The target is a putative LuxR family transcriptional regulator from Actinomycetes, or possibly one domain of it: MSTLNPRELEVLAHLTVGKRNKAIASELGISESTVKFHVASVLQKLDVTNRGEAGAIGIRAGISPDATRVTVAHR

The starting design is a 72-residue minibinder: SLRRAITEIQNKYSPEEIDSMPAEILDYAFKKHGGGYGDEPEESDLSPEELARRLKKKYPKYKDAVDIIENN

The site centres on the target's helical stretch from Ser33 to Gln44, with Asn5, Arg7, Glu8 and Ile30 alongside. The binder meets it with three helices and a loop. All structures and outcomes here are computed, and none has been tested by experiment. Each candidate carries edits to the binder and is compared with the current lead, initially the starting design.

## Candidate 1

In p.Thr7Tyr/p.Gln10Glu/p.Ile18Ala/p.Gly36Lys, the replaced Thr7 hydrogen-bonds to target Gln44, and Gln10 to target Glu8 and Ser41. Gln10 and Ile18 rest against target Phe37, while Gly36 grazes target Lys36.

The candidate scores far below the current lead and yields no reliable pose. Like charges near the target's Glu8 and Lys36, or lost packing, could each contribute.

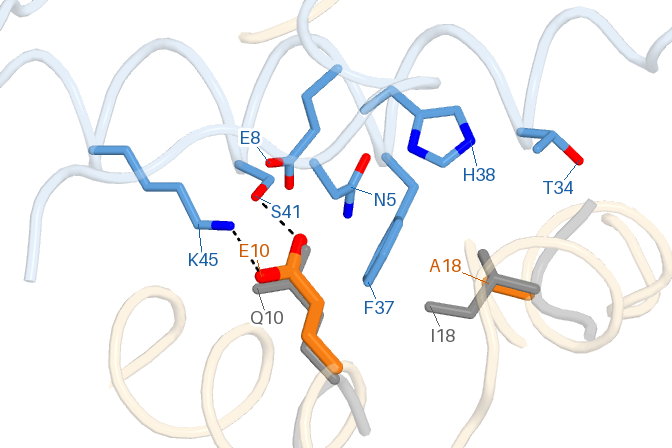
The p.Gln10Glu and p.Ile18Ala edits near target Glu8, Phe37 and Ser41, with old side chains gray, new ones orange and target residues blue. Each close-up shows one of several predicted models, with close polar atoms joined by dashes; a bond that most other predictions lack is treated as absent in the text.

## Candidate 2

The edit p.Asp39Glu lengthens a loop residue that has no stable contact with the target.

The score is essentially unchanged, and the edit is not kept. Glu39 finds no partner either, which probably explains the indifference.

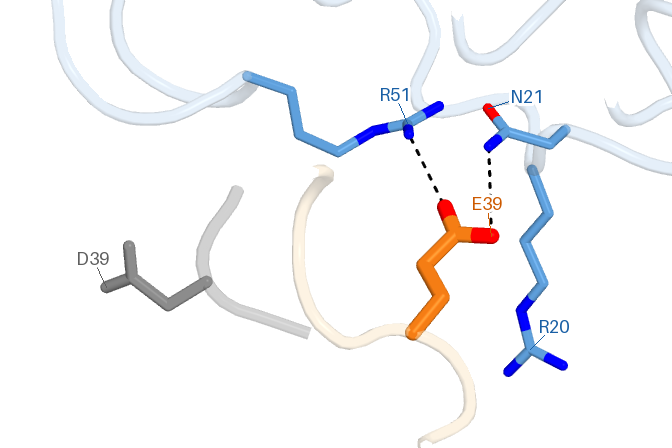
The p.Asp39Glu edit near target Arg20, Asn21 and Arg51, with the old binder overlaid on the new pose.

## Candidate 3

With p.Phe30Lys/p.Tyr37Phe/p.Glu40Leu/p.Glu42Lys, two aromatic residues change: Phe30, which lies against target Lys36 and Phe37, and Tyr37, which touches target Leu43. Neither glutamate has a lasting contact.

This candidate scores about level with the current lead, which stays. Lys30 makes no steady contact, but the binder's new Phe37 settles against target Lys36 and Phe37, perhaps substituting for the lost ring. Binder Gly38 and Asp39 also engage target Lys36, although Asp39 nears the like-charged target Glu32 and Leu26 leaves target Phe37.

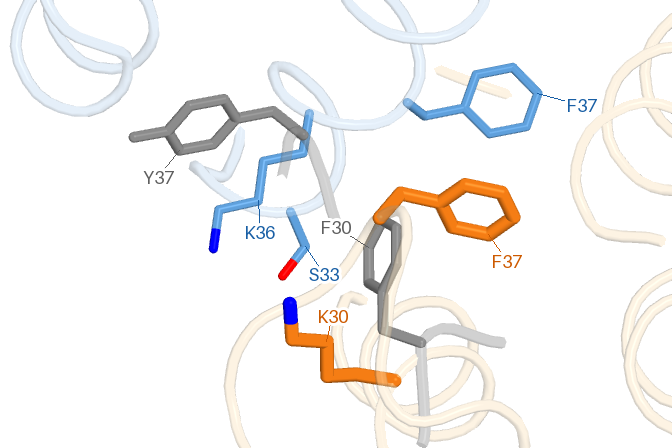
The p.Tyr37Phe and p.Phe30Lys edits near target Ser33, Lys36 and Phe37, with the old binder overlaid on the new pose.

## Candidate 4

Two isoleucines shrink in p.Ile6Val/p.Ile18Ala. Both touch target Phe37, and Ile6 also covers target Ala40 and Ser41.

Binding is predicted to be far worse, and no dependable pose emerges. The smaller side chains plausibly leave gaps around the target's ring, though their separate effects are unknown.

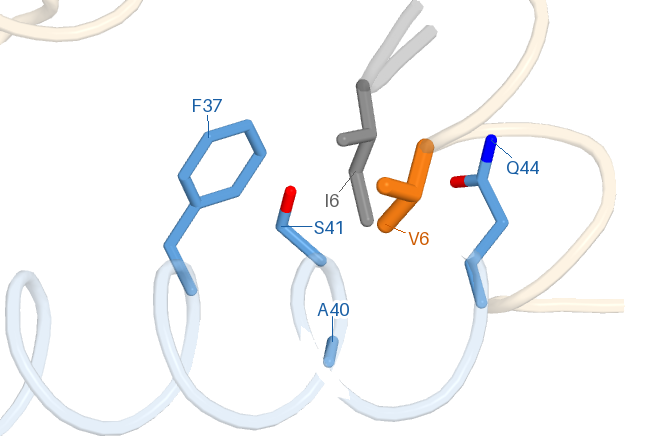
The p.Ile6Val edit beside target Phe37, Ala40, Ser41 and Gln44.

## Candidate 5

The edit p.Ile18Leu replaces a helix 2 residue resting on target Phe37 with its isomer.

The result is inferior by the score. Leu18 still touches that ring, so the contacts do not explain the loss; isoleucine's branching may simply fit better.

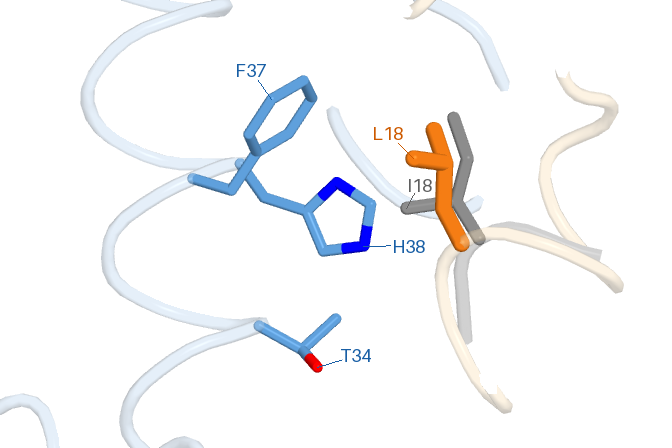
The p.Ile18Leu edit beside target Thr34, Phe37 and His38.

## Candidate 6

In p.Gln10Asn/p.Ala29Met, a helix 3 alanine with no steady contact grows, while Gln10, which bonds to target Glu8 and Ser41 and touches target Phe37, shortens.

The pair is predicted to improve binding, and this candidate becomes the current lead. Asn10 gives up Glu8 but keeps the other two contacts, Met29 reaches target Phe37, and binder Arg3 gains a backbone hydrogen bond with target Gln44. Fuller burial of the ring is a reasonable explanation, but neither edit is tested alone.

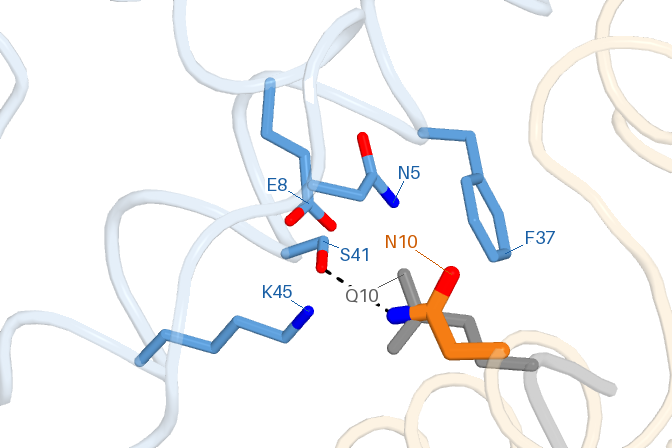
The p.Gln10Asn edit beside target Glu8, Phe37 and Ser41.

## Candidate 7

The edits p.Arg3Gln/p.Pro15Arg replace Arg3, with its packing and backbone bond to target Gln44, and Pro15, which touches target Asn5.

The candidate scores below the current lead. Gln3 preserves both interactions, whereas Arg15 lies against target Arg7, and binder Ile18 loses a contact that the current lead makes with target His38. Pairing two arginines may be unfavorable, though either edit could be responsible.

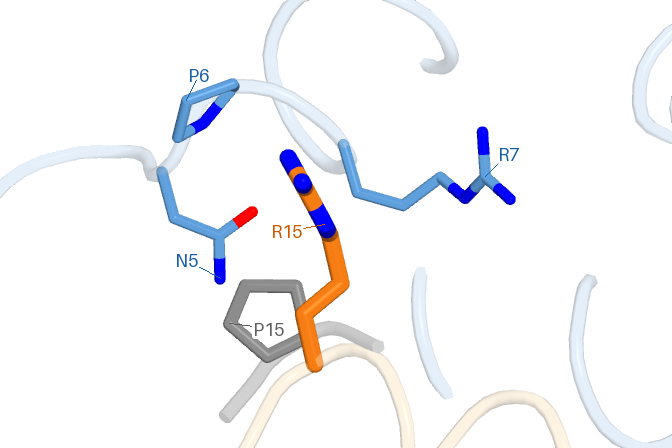
The p.Pro15Arg edit beside target Asn5, Pro6 and Arg7.

## Candidate 8

Next comes p.Arg3Glu/p.Met21Leu/p.Leu26Ala/p.Phe30Arg. On the target, Arg3 contacts Gln44, Met21 brushes Thr34, Leu26 covers Ser33, Thr34 and Phe37, and Phe30 meets Lys36 and Phe37.

By the score this design is far inferior, with no trustworthy pose. Removing two hydrophobic neighbours of target Phe37 at once is a likely cause, although the other edits may contribute.

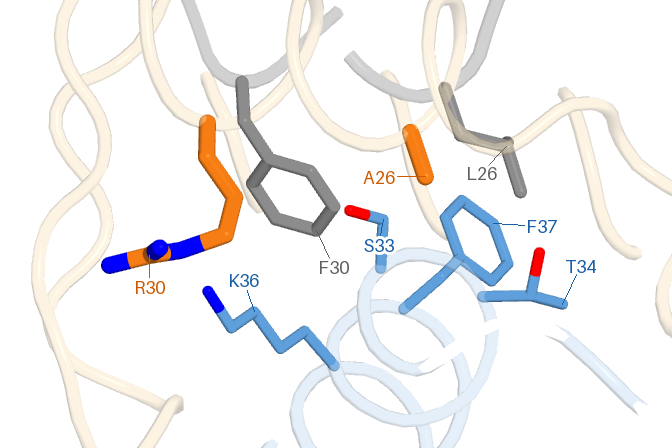
The p.Leu26Ala and p.Phe30Arg edits beside target Ser33, Thr34, Lys36 and Phe37.

## Candidate 9

In p.Asp19Gln/p.Phe30Leu, the original Asp19 forms a salt bridge with target Arg7, hydrogen-bonds to target His38 and touches target Ile30. Phe30 leans on target Lys36 and Phe37.

The edits are predicted to impair binding severely, and the complex cannot be modelled with confidence. Neutral glutamine cannot form the salt bridge, and leucine offers less surface than phenylalanine; either may matter.

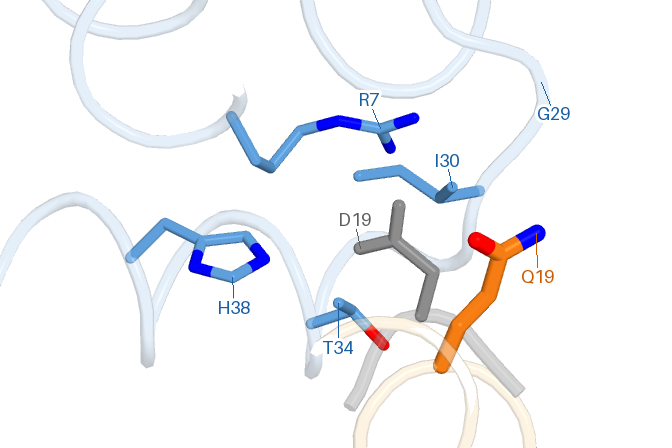
The p.Asp19Gln edit beside target Arg7, Ile30 and His38.

## Candidate 10

The edits p.Arg3Lys/p.Pro15Val/p.Met29Leu/p.Asn72Gln alter residues touching target Gln44, Asn5 and Phe37, respectively, and a free terminal residue.

Predicted binding hardly changes, so the current lead stands. All three contacts survive and Val15 adds target Arg7, while binder Ile18 loses target His38. The replacements apparently preserve enough of the original chemistry.

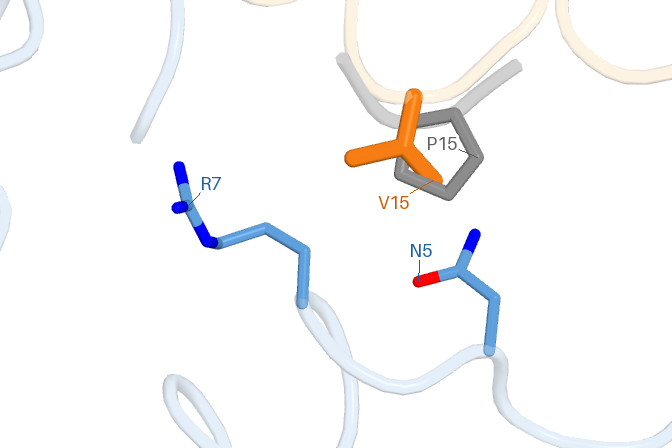
The p.Pro15Val edit beside target Asn5 and Arg7.

## Candidate 11

The set p.Pro15His/p.Asp19Asn/p.Ala23Gly/p.Met29Gln changes Pro15 at target Asn5, Asp19 at target Arg7, Ile30 and His38, and Met29 at target Phe37. Ala23 only skims target Ser31 and Ser33.

It scores far below the current lead, without a credible pose. Asparagine keeps aspartate's shape but not its charge, which suggests that the salt bridge matters, though three other edits cloud the inference.

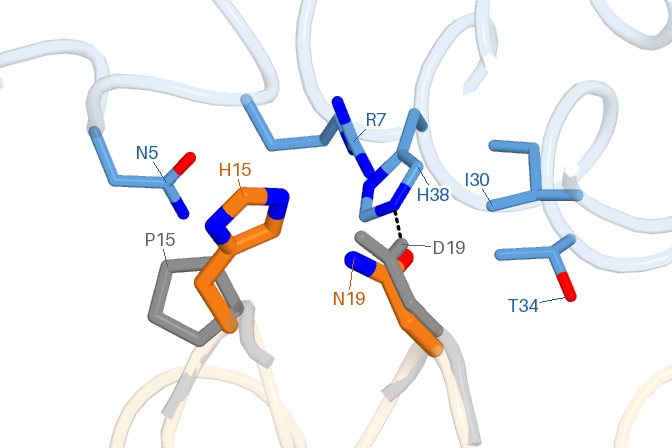
The p.Asp19Asn and p.Pro15His edits beside target Asn5, Arg7 and His38.

## Candidate 12

On its own, p.Asp19His replaces the carboxylate that engages target Arg7 and His38 next to target Ile30.

This candidate is predicted to bind far worse. His19 retains only the Ile30 contact. Binder Ile18 also loses target His38, while binder Tyr37 regains target Leu43. Together with the two amide variants, this isolated edit points to a need for negative charge here.

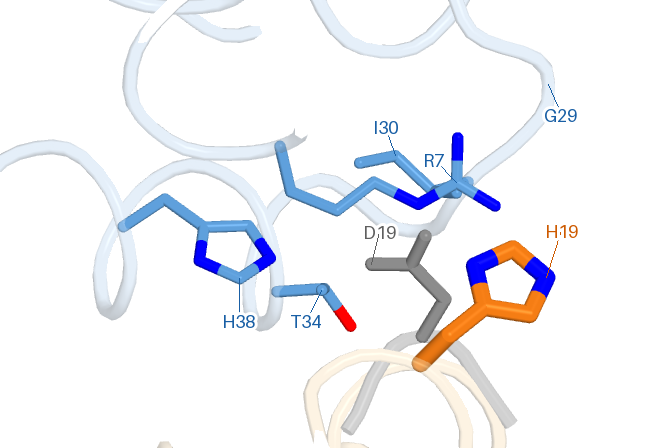
The p.Asp19His edit beside target Arg7, Ile30 and His38.

## Candidate 13

In p.Asn10Tyr/p.Pro15Ala/p.Leu26Phe/p.Glu43Asp, the outgoing Asn10 contacts target Phe37 and Ser41, Pro15 target Asn5, and Leu26 target Ser33, Thr34 and Phe37. Glu43 has no steady partner.

The combination is inferior by the score. Tyr10 spreads over target Glu8, Phe37 and Ser41 and bonds to target His38, which binder Ile18 no longer touches. Ala15 shifts to target Arg7, and Phe26 keeps leucine's partners. The two new rings may crowd the interface, but the contacts identify no clear cause.

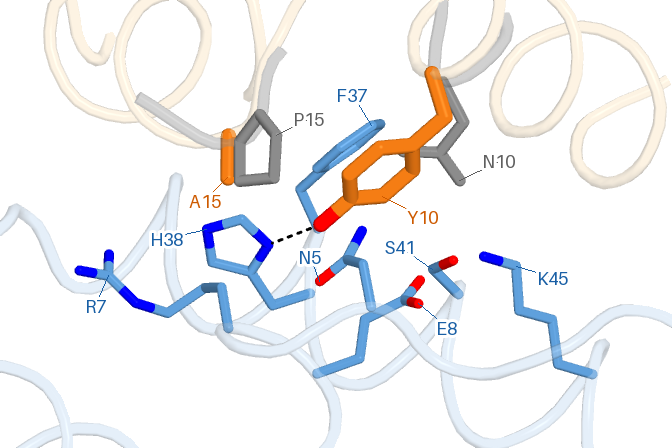
The p.Asn10Tyr and p.Pro15Ala edits near target Arg7, Glu8, Phe37 and His38.

## Candidate 14

Among the residues changed by p.Leu26Ile/p.Asp39Glu/p.Lys63Ala/p.Glu70Phe, only Leu26 steadily touches the target, at Ser33, Thr34 and Phe37.

The candidate scores above the current lead and replaces it. Ile26 keeps target Ser33 and Thr34, Glu39 forms a salt bridge with target Lys36, and binder Tyr37 returns to target Leu43. Ala63 and Phe70, in helix 5, make no contact. The bridge may help, but p.Asp39Glu alone left the starting design's score unchanged, so no single edit can be credited.

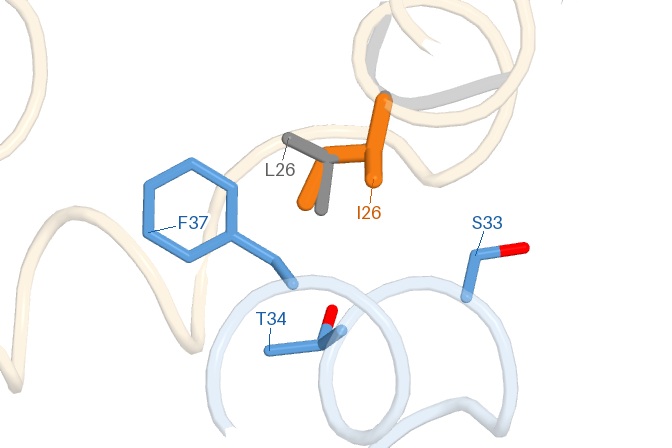
The p.Leu26Ile edit beside target Ser33, Thr34 and Phe37.

## Candidate 15

The edit p.Asn10Asp puts a charge on the residue that touches target Phe37 and hydrogen-bonds to target Ser41.

It is predicted to impair binding. Asp10 trades both contacts for a salt bridge with target Lys45 and sits close to target Glu8. Repulsion and the lost contacts probably outweigh the new bridge.

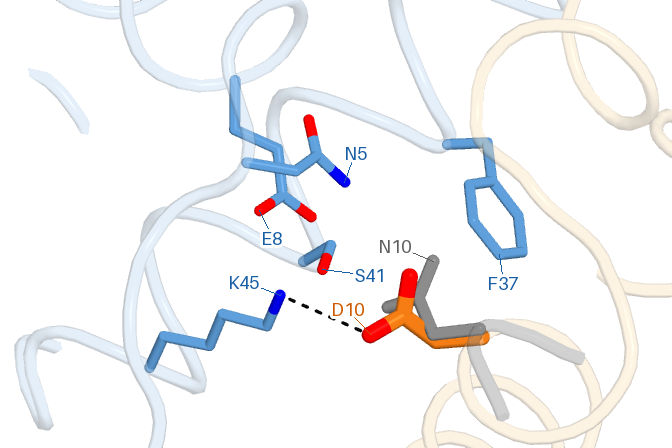
The p.Asn10Asp edit beside target Glu8, Phe37, Ser41 and Lys45.

## Candidate 16

With p.Lys31Tyr, a ring replaces a helix 3 lysine that has no lasting target contact.

This design is superior by the score and becomes the current lead. Tyr31 makes no contact either, yet binder Tyr37 now packs against and hydrogen-bonds to target Gln44. Binder Glu39 exchanges its bridge to target Lys36 for a hydrogen bond with target Asn21, and Ile26 loses target Thr34. The effect appears indirect, perhaps through repositioning of the binder's loop.

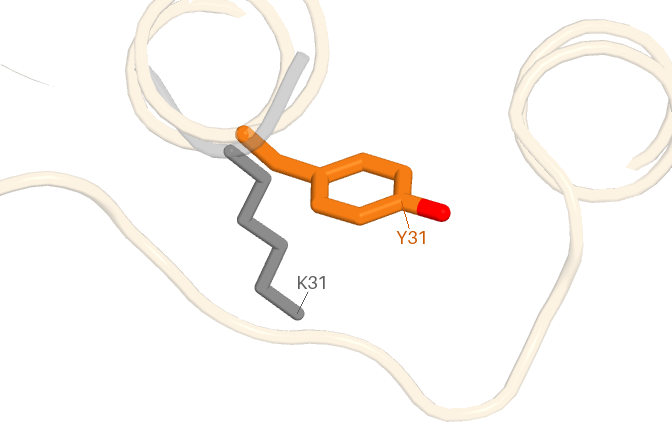
The p.Lys31Tyr edit, with no target residue close enough to be drawn.

## What the target asks of a binder

The best design carries p.Gln10Asn/p.Leu26Ile/p.Ala29Met/p.Lys31Tyr/p.Asp39Glu/p.Lys63Ala/p.Glu70Phe and scores far above the start, with a confidently predicted interface. Its sequence is: SLRRAITEINNKYSPEEIDSMPAEIIDYMFYKHGGGYGEEPEESDLSPEELARRLKKKYPKYADAVDIIFNN

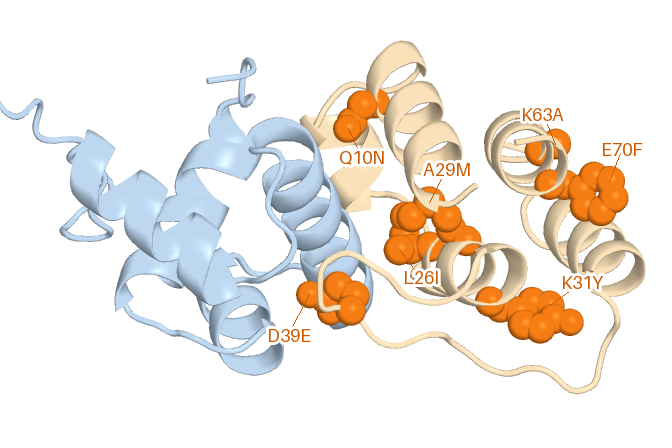
The final complex, with the target pale blue, the binder pale orange and side chains that differ from the start as orange spheres.

The predictions favor a largely hydrophobic enclosure of target Phe37, supplied by binder Ile6, Ile9, Ile18, Ile26, Met29 and Phe30. Isoleucine is preferred to leucine at position 18, whereas positions 15 and 29 appear to tolerate similar nonpolar residues.

Around this core, they favor aspartate at binder position 19, facing target Arg7 and His38, and a neutral amide at position 10 that bonds to target Ser41. Binder Arg3 and Thr7 hold target Gln44, and Asp27 bonds to target Ser33. With Tyr31 present, the modelled loop widens the interface: Tyr37 meets target Leu43 and Gln44, Glu39 reaches target Asn21 and Arg51, and Glu42 pairs with target Lys36, although these contacts are not tested individually.

The predictions argue against removing the charge at binder position 19 or placing an acid at position 10, near target Glu8. Less directly, since the evidence comes from combined edits, they also disfavor shrinking several of the hydrophobic side chains around target Phe37.